# Fitting a nanobody to a bacterial arylesterase

This site on an arylesterase from a Gammaproteobacteria bacterium poses a problem of mixed chemistry. Hydrophobic side chains, which favor being covered, share its helices and loops with aspartates and glutamates, which are costly to take away from water. One binding surface has to accommodate both.

Target sequence: MLKKLFIFTLLSTLISCGDTAKLQALDSNATILAFGDSLTYGTGSSRNNAYPAVLQRLTGHNIINAGIPGEISSKGLSRLPGLIHQYQPDLIIICHGANDILRKLDLNQTKHNLQQMIDNARDNNSQVILVGVPEFGLFLDTSPIYEMLAAENNIPIETDALSDILSKNSLKSDHIHPNSKGYQILAEKIELLLQQSGAIAAD

Starting nanobody (VHH), 117 residues: QVQLQESGGGLVQPGGSLRLSCAASGSIFSLSYVGWYRQAPGKQREPVAISFPSGLILYAEPVKGRFTISRDNAQNKVYLQMNSLKPEDTAVYYCWLRDRAGGASSWGQGTQVTVSS

The predicted pose of the binder on its target:
Amino acid sequence: MLKKLFIFTLLSTLISCGDTAKLQALDSNATILAFGDSLTYGTGSSRNNAYPAVLQRLTGHNIINAGIPGEISSKGLSRLPGLIHQYQPDLIIICHGANDILRKLDLNQTKHNLQQMIDNARDNNSQVILVGVPEFGLFLDTSPIYEMLAAENNIPIETDALSDILSKNSLKSDHIHPNSKGYQILAEKIELLLQQSGAIAAD
Amino acid sequence: QVQLQESGGGLVQPGGSLRLSCAASGSIFSLSYVGWYRQAPGKQREPVAISFPSGLILYAEPVKGRFTISRDNAQNKVYLQMNSLKPEDTAVYYCWLRDRAGGASSWGQGTQVTVSS
């Protein structure tokens, strides 16, 4: 009896240690800003099949697609405050830094720019989640900067969806962009993350 | 199968120094991300310092300027020099390796670092 209680306690502790940082629940009329580059814009597909549009259909929340193809994180950092003032989002999805990685820019600077985006969002009462971006080589491992940022800021992260999608020819339109099916999967993974974080209701 | 063995933890006063060492076997170490994570009681495990195969190094913000990671690809070892230690550095420190071929992360058993007066 006592041994069974210790086993349940240990198992409960492992479950309660939580794999996902927690967010406050969004109101039904909340606005979500999808912020990023071509992976947010929907390059390789259409705007109606980009992950923000798919996610809007899945969740019913207002989701603004603020993707700019080709944008590097320093330019994104400069652009974000204007978008925050314009849309006053309750949550920002940051999927950025891919062009820094492709151009082999200094990832210490990329990490700094992403940190400043998180700070800007939180200073203006927006919650934040991250989407991990791969290292775009022979092997599509997610760059470690995203896990570092998520841990340092205690925010939810979708770590591997993009690397998994871009490793499968059936899910991509070119070597760095999903096709419509890939964007559907990305949106579904983000929806799950929002559910697991408590931002939206689980099915 | 990768195996990681840490050493060098211990008890130290604030402002003190420790050097952690980790020996790796069973991997292509020179092609791997290697580094250090830590877990304080009641907190989630967090990255501390990561050495890329390319030679790029990233530090978590709380440790920048105080900690230095280095790697020795010839001996399959990674080190963490920890200077100016603070009570908030108290944690179990884990050696970490991730194979760039898409493999899962591998973890050491952890070594306790305690910073207390």

None of these binders has been made or tested, and structures and outcomes alike are computed. Numbering is sequential along each chain and follows no antibody scheme.

In the starting model, the nanobody's CDR2 loop lies over the target's L107, N108, P144, I145 and M148. CDR1 touches P144, CDR3 reaches F139 and E147, and the framework meets M148, A151 and E152. Each variant is built on the best design so far, the baseline, and compared with it. Mutations are always in the nanobody.

1. I50, in CDR2, rests against the target's P144 and M148. Is the I50P variant a tighter or a looser binder than the baseline? Looser, by prediction, and the model finds no convincing placement for it. Proline removes a backbone hydrogen-bond donor and restricts the chain, so it may distort the strand as well as giving up isoleucine's hydrophobic fit.

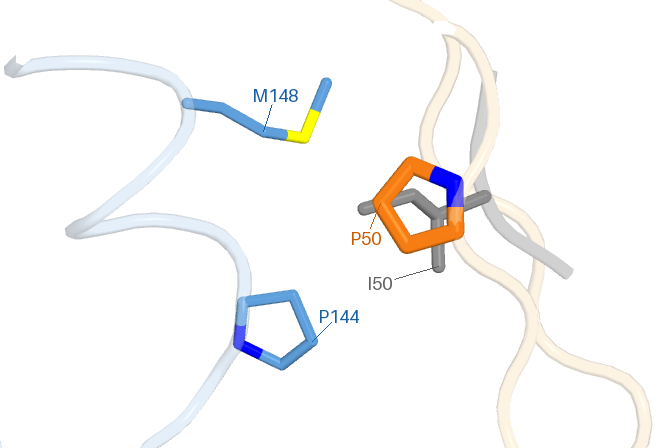
I50P beside the target's P144 and M148, with the old side chain gray, the new one orange and target residues blue. Only one of the repeated predictions is pictured each time, with dashes for its possible hydrogen bonds; the text counts only contacts that most of the models share.

2. L58 in CDR2 contacts the target's N108, I145 and M148, while G102 in CDR3 has no steady partner. Is L58F/G102L a gain or a loss for binding? A predicted loss, with no reliable bound structure. The aromatic ring may be too bulky, or CDR3 may need glycine's flexibility, but the effects cannot be separated.

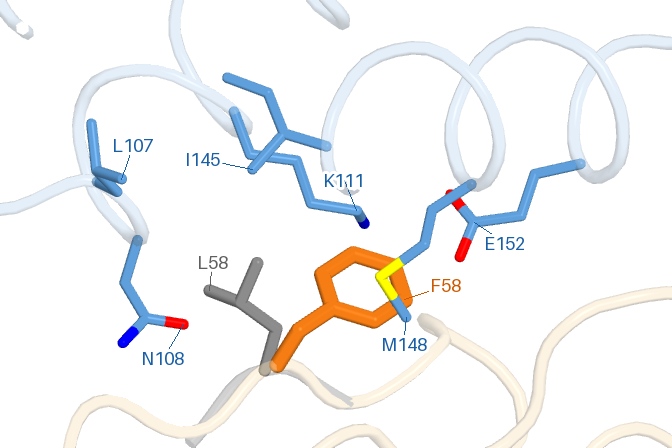
L58F, laid onto the earlier design's pose, near the target's N108, I145 and M148.

3. G103, in CDR3, makes no lasting contact with the target. Does G103R reduce how well the nanobody holds on? No, the predicted hold becomes far firmer, and this variant becomes the baseline. The arginine forms a salt bridge with the target's D164, hydrogen-bonds to S167 and the backbone of S163, and lies against D141. The nanobody's R98 also gains a salt bridge to D141. A long, positive side chain apparently reaches an acidic, polar patch that glycine leaves unused.

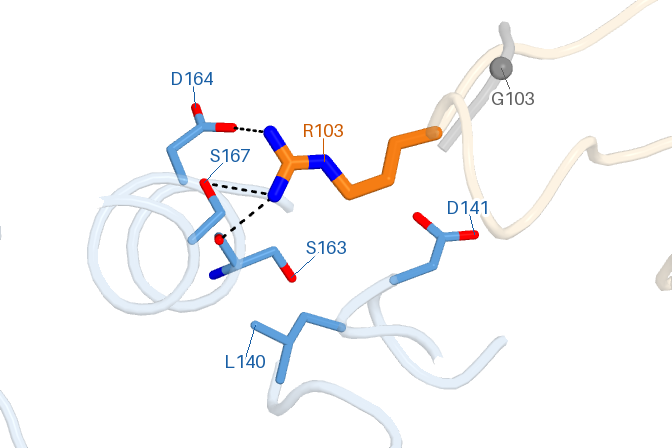
G103R with the target's D141, S163, D164 and S167.

4. F52 in CDR2 covers the target's L107 and P144, and R100 in CDR3 leans on its F139. Would F52V/R100I compromise the hold? Yes, severely, according to the prediction. V52 only grazes P144, although I100 still meets F139. The nanobody's L58 trades N108 for P144, A101 leaves F139, and R103 stops resting on D141. Losing the ring, the positive charge or both could be responsible.

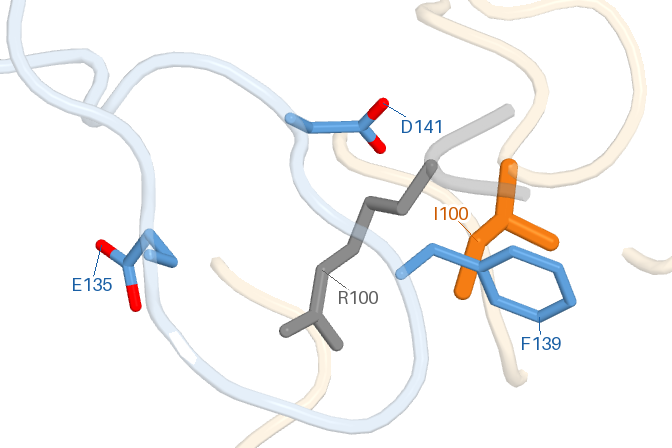
R100I with the target's E135, F139 and D141.

5. R100H changes only the arginine that lies against the target's F139. Which binds more tightly, this variant or the baseline? The baseline, by a wide computed margin. Histidine keeps the F139 contact, but the nanobody's A101 loses it, and both R98's salt bridge and R103's packing with the target's D141 disappear. Touching F139 seems insufficient: arginine's length and charge probably help seat CDR3 on this acidic surface.

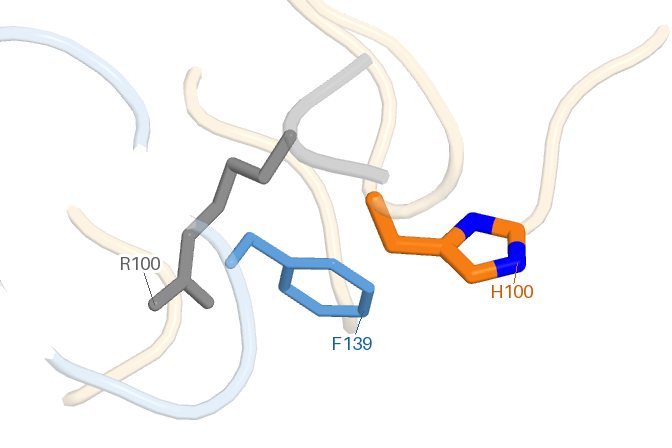
R100H beside the target's F139, with the old binder laid onto the new pose.

6. In CDR2, L56 touches the target's L107, and I57 makes a backbone hydrogen bond to its N108. If the baseline acquires L56I/I57T, which way does binding move? Probably nowhere, since the prediction stays about level and the baseline stands. Both contacts survive, plausibly because isoleucine resembles leucine and a backbone bond depends little on the side chain.

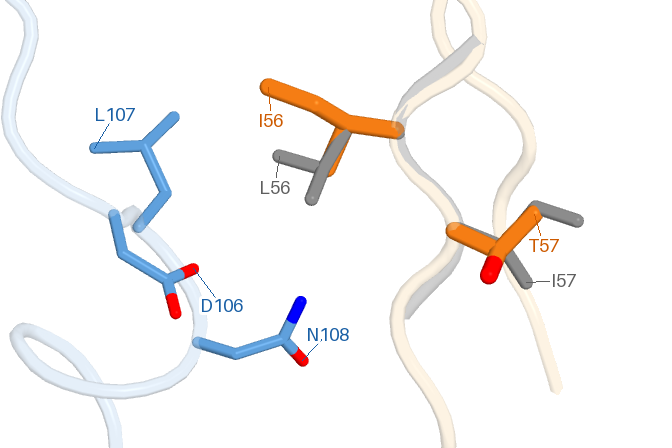
L56I/I57T with the target's D106, L107 and N108.

7. R103 in CDR3 engages the target's D141, S163, D164 and S167. Does R103L make a tighter or a looser binder? A far looser one in the model. Leucine keeps only the D141 contact, and the nanobody's F52 comes off the target's L107. New hydrogen bonds, from the nanobody's Y33 to D141 and R98 to the T142 backbone, do not compensate. This suggests that position 103 needs charge and hydrogen bonding beyond mere bulk.

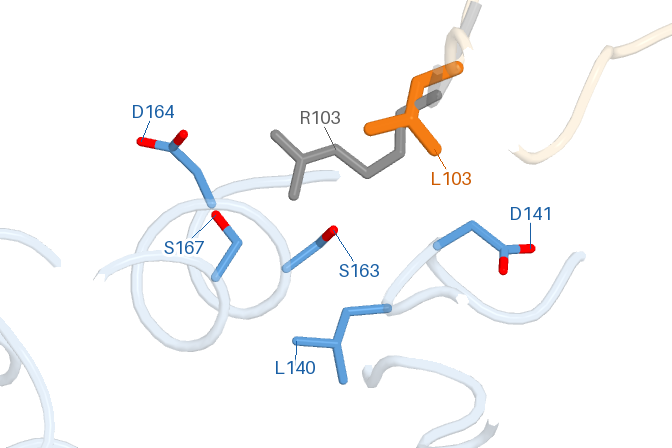
R103L with the target's D141, S163, D164 and S167.

8. F52 sits on the target's L107 and P144, while R103 pairs with its D164 and bonds to the nearby serines. Would F52L/R103N count as a gain or a loss? A large predicted loss. L52 merely brushes the target's E135, N103 finds no stable partner, and the framework picks up contacts with E147. Asparagine is probably too short, as well as uncharged, though the missing aromatic ring may share the blame.

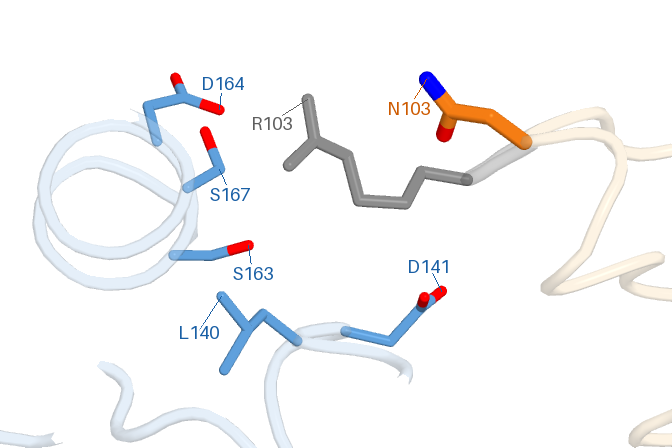
R103N with the target's D141, S163, D164 and S167.

9. I50 contacts the target's P144 and M148, and R98 in CDR3 forms a salt bridge with its D141. Does I50T/R98G weaken the hold? Yes, the modelled hold is much reduced, and no dependable complex emerges. The pair shrinks a hydrophobic side chain and removes a charge, which could loosen CDR2 and CDR3 together.

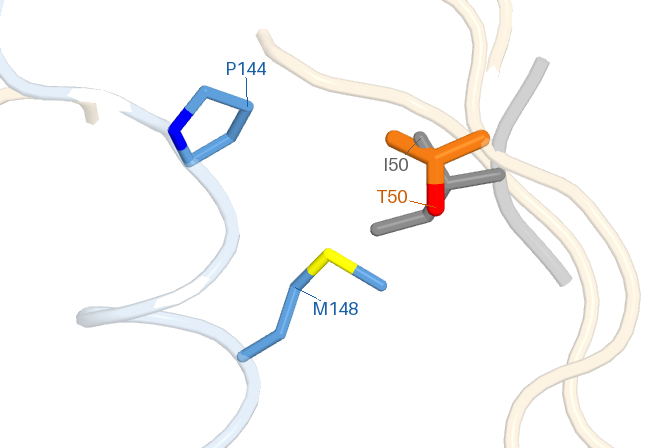
I50T with the target's P144 and M148.

10. I50 and F52 both meet the target's P144, with I50 also on M148 and F52 on L107. Is I50M/F52Q likely to compromise binding? Yes, it is expected to bind far more weakly, and its position on the target is uncertain. Flexible methionine and polar glutamine may cover this hydrophobic patch poorly, although neither is tried alone.

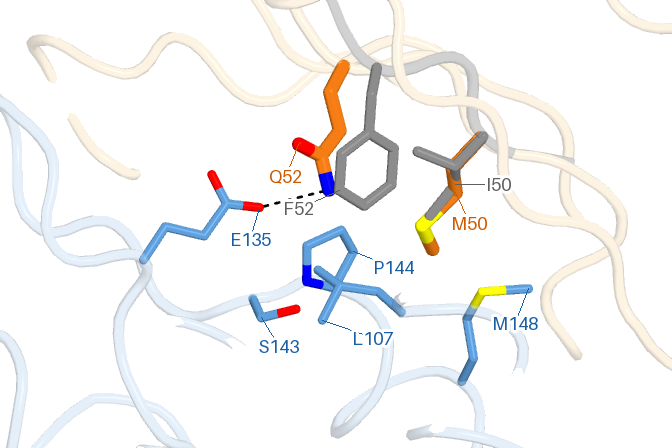
I50M/F52Q with the target's L107, P144 and M148.

11. Y33 in CDR1 rests on the target's P144, and A101 in CDR3 on its F139. Between Y33N/A101Q and the baseline, which binds more tightly? The baseline is predicted to, by a long way. The model cannot place the variant with confidence. One possibility is that asparagine cannot replace the broad face that an aromatic ring offers to proline. Another is that glutamine fits badly beside F139.

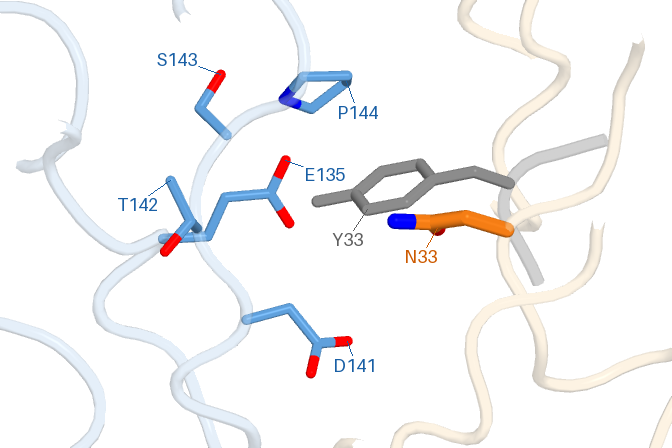
Y33N with the target's E135, D141 and P144.

12. I50 lies against the target's P144 and M148, while Y59, also in CDR2, only skims its K111, M148 and E152. Where would I50A/Y59F take binding? Sharply downward, by computation, with no trustworthy bound arrangement. Alanine probably leaves a gap over the hydrophobic patch, in keeping with the other replacements of I50, but the lost tyrosine hydroxyl may also matter.

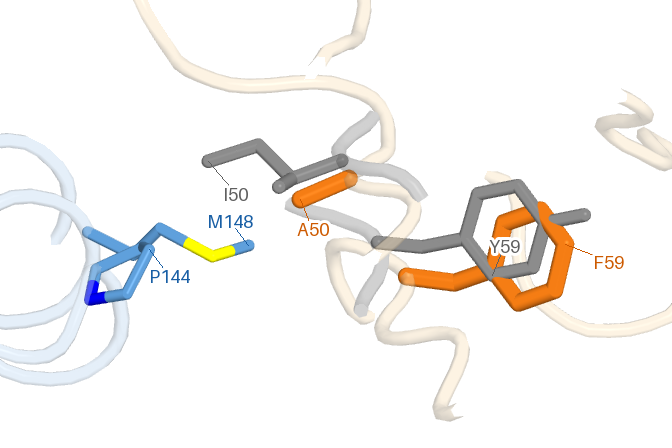
I50A/Y59F with the target's P144 and M148.

13. L31 in CDR1 has no steady contact, and I57 makes its backbone bond to the target's N108. Is L31I/I57T tighter or looser than the baseline? Tighter, by prediction, so both mutations carry forward. T57 keeps the backbone bond, and I31 just brushes the target's F139. These small differences do not explain the gain, and neither mutation can be credited alone.

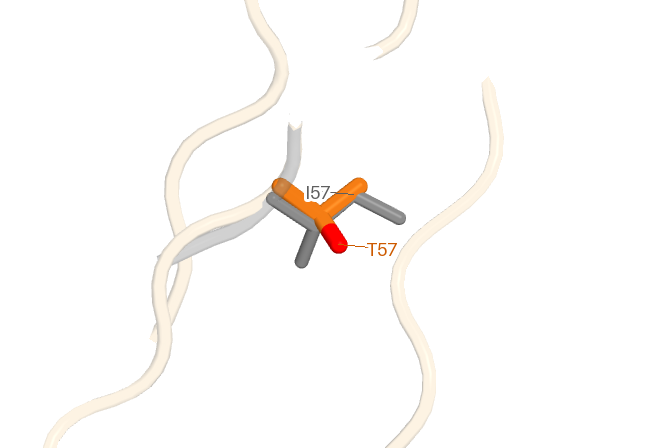
I57T, with no target residue close enough to be drawn.

14. L56 touches the target's L107, whereas D99 in CDR3 has no consistent partner. Is L56T/D99N a gain or a loss? Seemingly a wash in the model, so the baseline stays. Neither new residue contacts the target steadily. Leucine's contact with L107 may be dispensable, unless removing the negative charge offsets its loss.

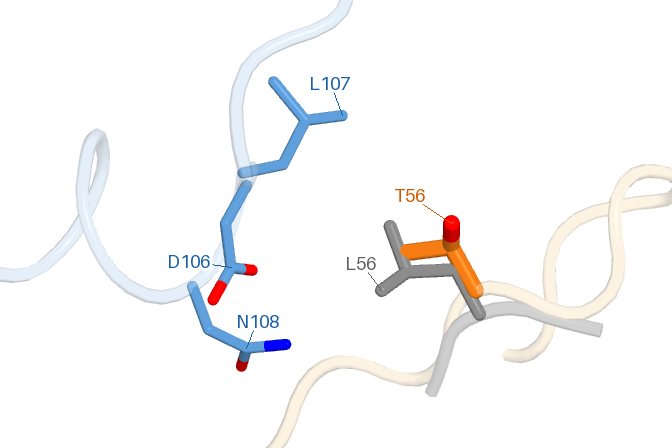
L56T with the target's D106, L107 and N108.

15. Y33 now lies against the target's E135 and P144, and A101 against its F139. Does Y33W/A101V reduce the hold? No, the predicted hold is about the same, and the baseline is kept. Tryptophan extends to the target's D141 and T142, valine stays on F139, and the framework's Y37 gains a hydrogen bond to E147. Aromatic and small hydrophobic replacements appear tolerated here, but the added contacts bring no clear benefit.

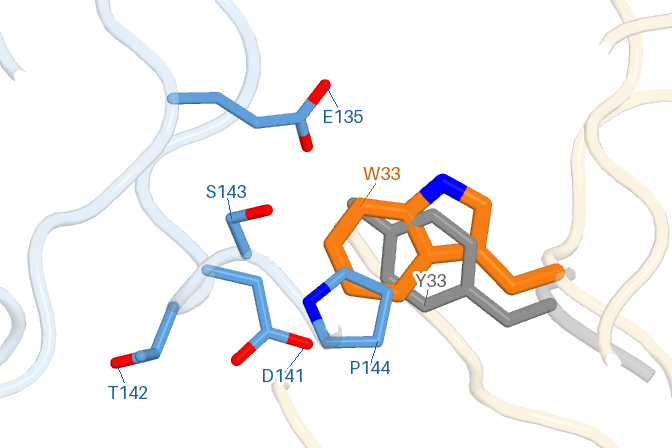
Y33W with the target's E135, D141, T142 and P144.

16. Y33 contacts the target's E135 and P144, and R98 pairs with its D141. Would Y33H/R98S compromise the hold? Yes, weaker binding is predicted. Histidine keeps P144 and hydrogen-bonds to E135, but serine hardly reaches D141, and the nanobody's R100 takes over the salt bridge. That substitution may only partly make up for R98, and the smaller ring could also carry a cost.

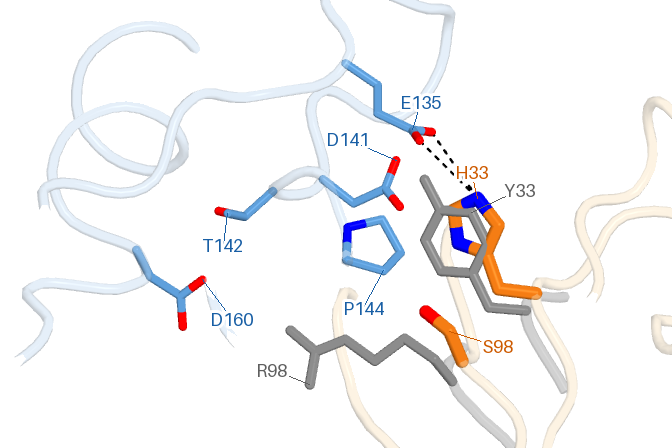
Y33H/R98S with the target's E135, D141 and P144.

17. In CDR2, S54 has no steady target contact and L56 rests on the target's L107. If the baseline takes on S54D/L56T, which way does binding go? Upward, the model predicts, making this the new baseline. D54 has no stable partner, and T56 only grazes the target's N108, so the contacts leave the gain unexplained. The level result for L56T/D99N hints at a role for D54 without isolating it.

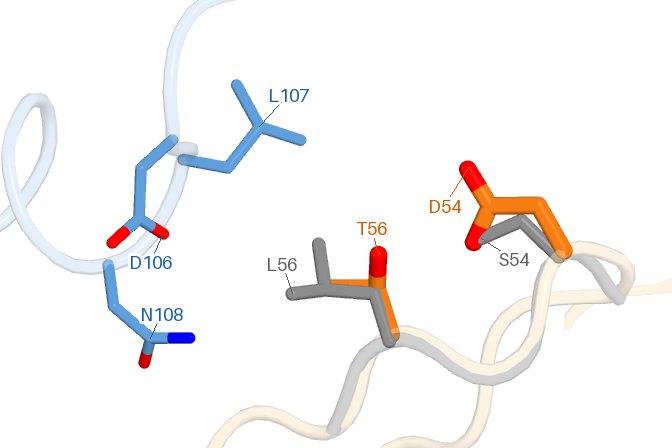
S54D/L56T with the target's D106, L107 and N108.

18. R98 lies against the target's D141 and forms a salt bridge with it. Which binds more tightly, R98G or the baseline? The baseline, by a large predicted margin. Glycine scarcely touches the target's F139 and D141, and the nanobody shifts: Y33 leaves P144, P47 leaves A151 and I50 leaves M148, while the framework finds E147 and D19. R98 therefore seems to help hold the whole interface in position.

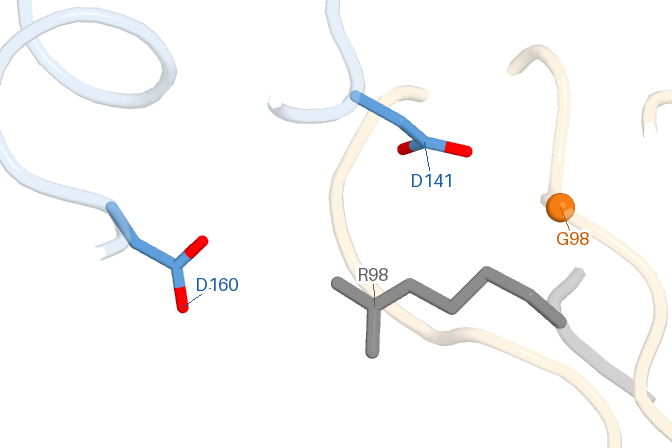
R98G with the target's D141 and D160.

The best design overall is L31I/S54D/L56T/I57T/G103R, from variant 17. It is predicted to bind far better than the starting nanobody, and its interface is modelled with confidence.

Final sequence: QVQLQESGGGLVQPGGSLRLSCAASGSIFSISYVGWYRQAPGKQREPVAISFPDGTTLYAEPVKGRFTISRDNAQNKVYLQMNSLKPEDTAVYYCWLRDRAGRASSWGQGTQVTVSS

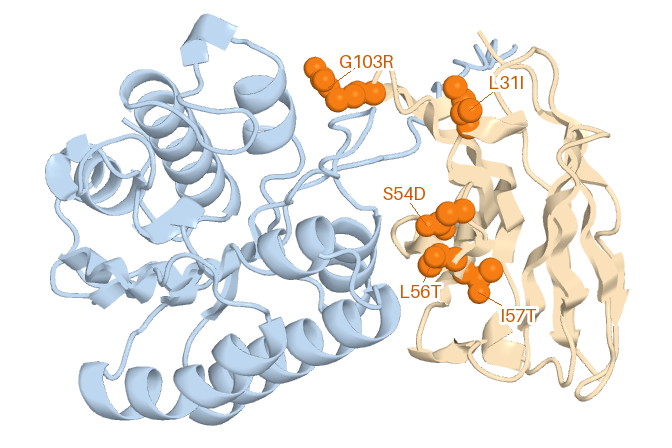
The final complex, with the target pale blue, the binder pale orange and the side chains that differ from the start as orange spheres.

The predictions favor a binder that divides the work between hydrophobic and charged side chains. Over the target's L107, P144, I145 and M148, they favor the nanobody's I50, F52 and L58, with a large aromatic residue at position 33. Backbone hydrogen bonds from positions 57 and 61 to the target's N108 and E152 border this patch, and positions 54, 56 and 57 can accept polar side chains.

On the acidic side, the predictions favor arginines in CDR3. In the final model, R98 pairs with the target's D141, R100 with E135, and R103 with D164, while also bonding to S163 and S167. R100 and a small hydrophobic residue at 101 cover the target's F139. The changes to avoid are replacing any of these arginines with a neutral residue, putting proline at 50, and making the side chains around the target's P144 smaller or more polar.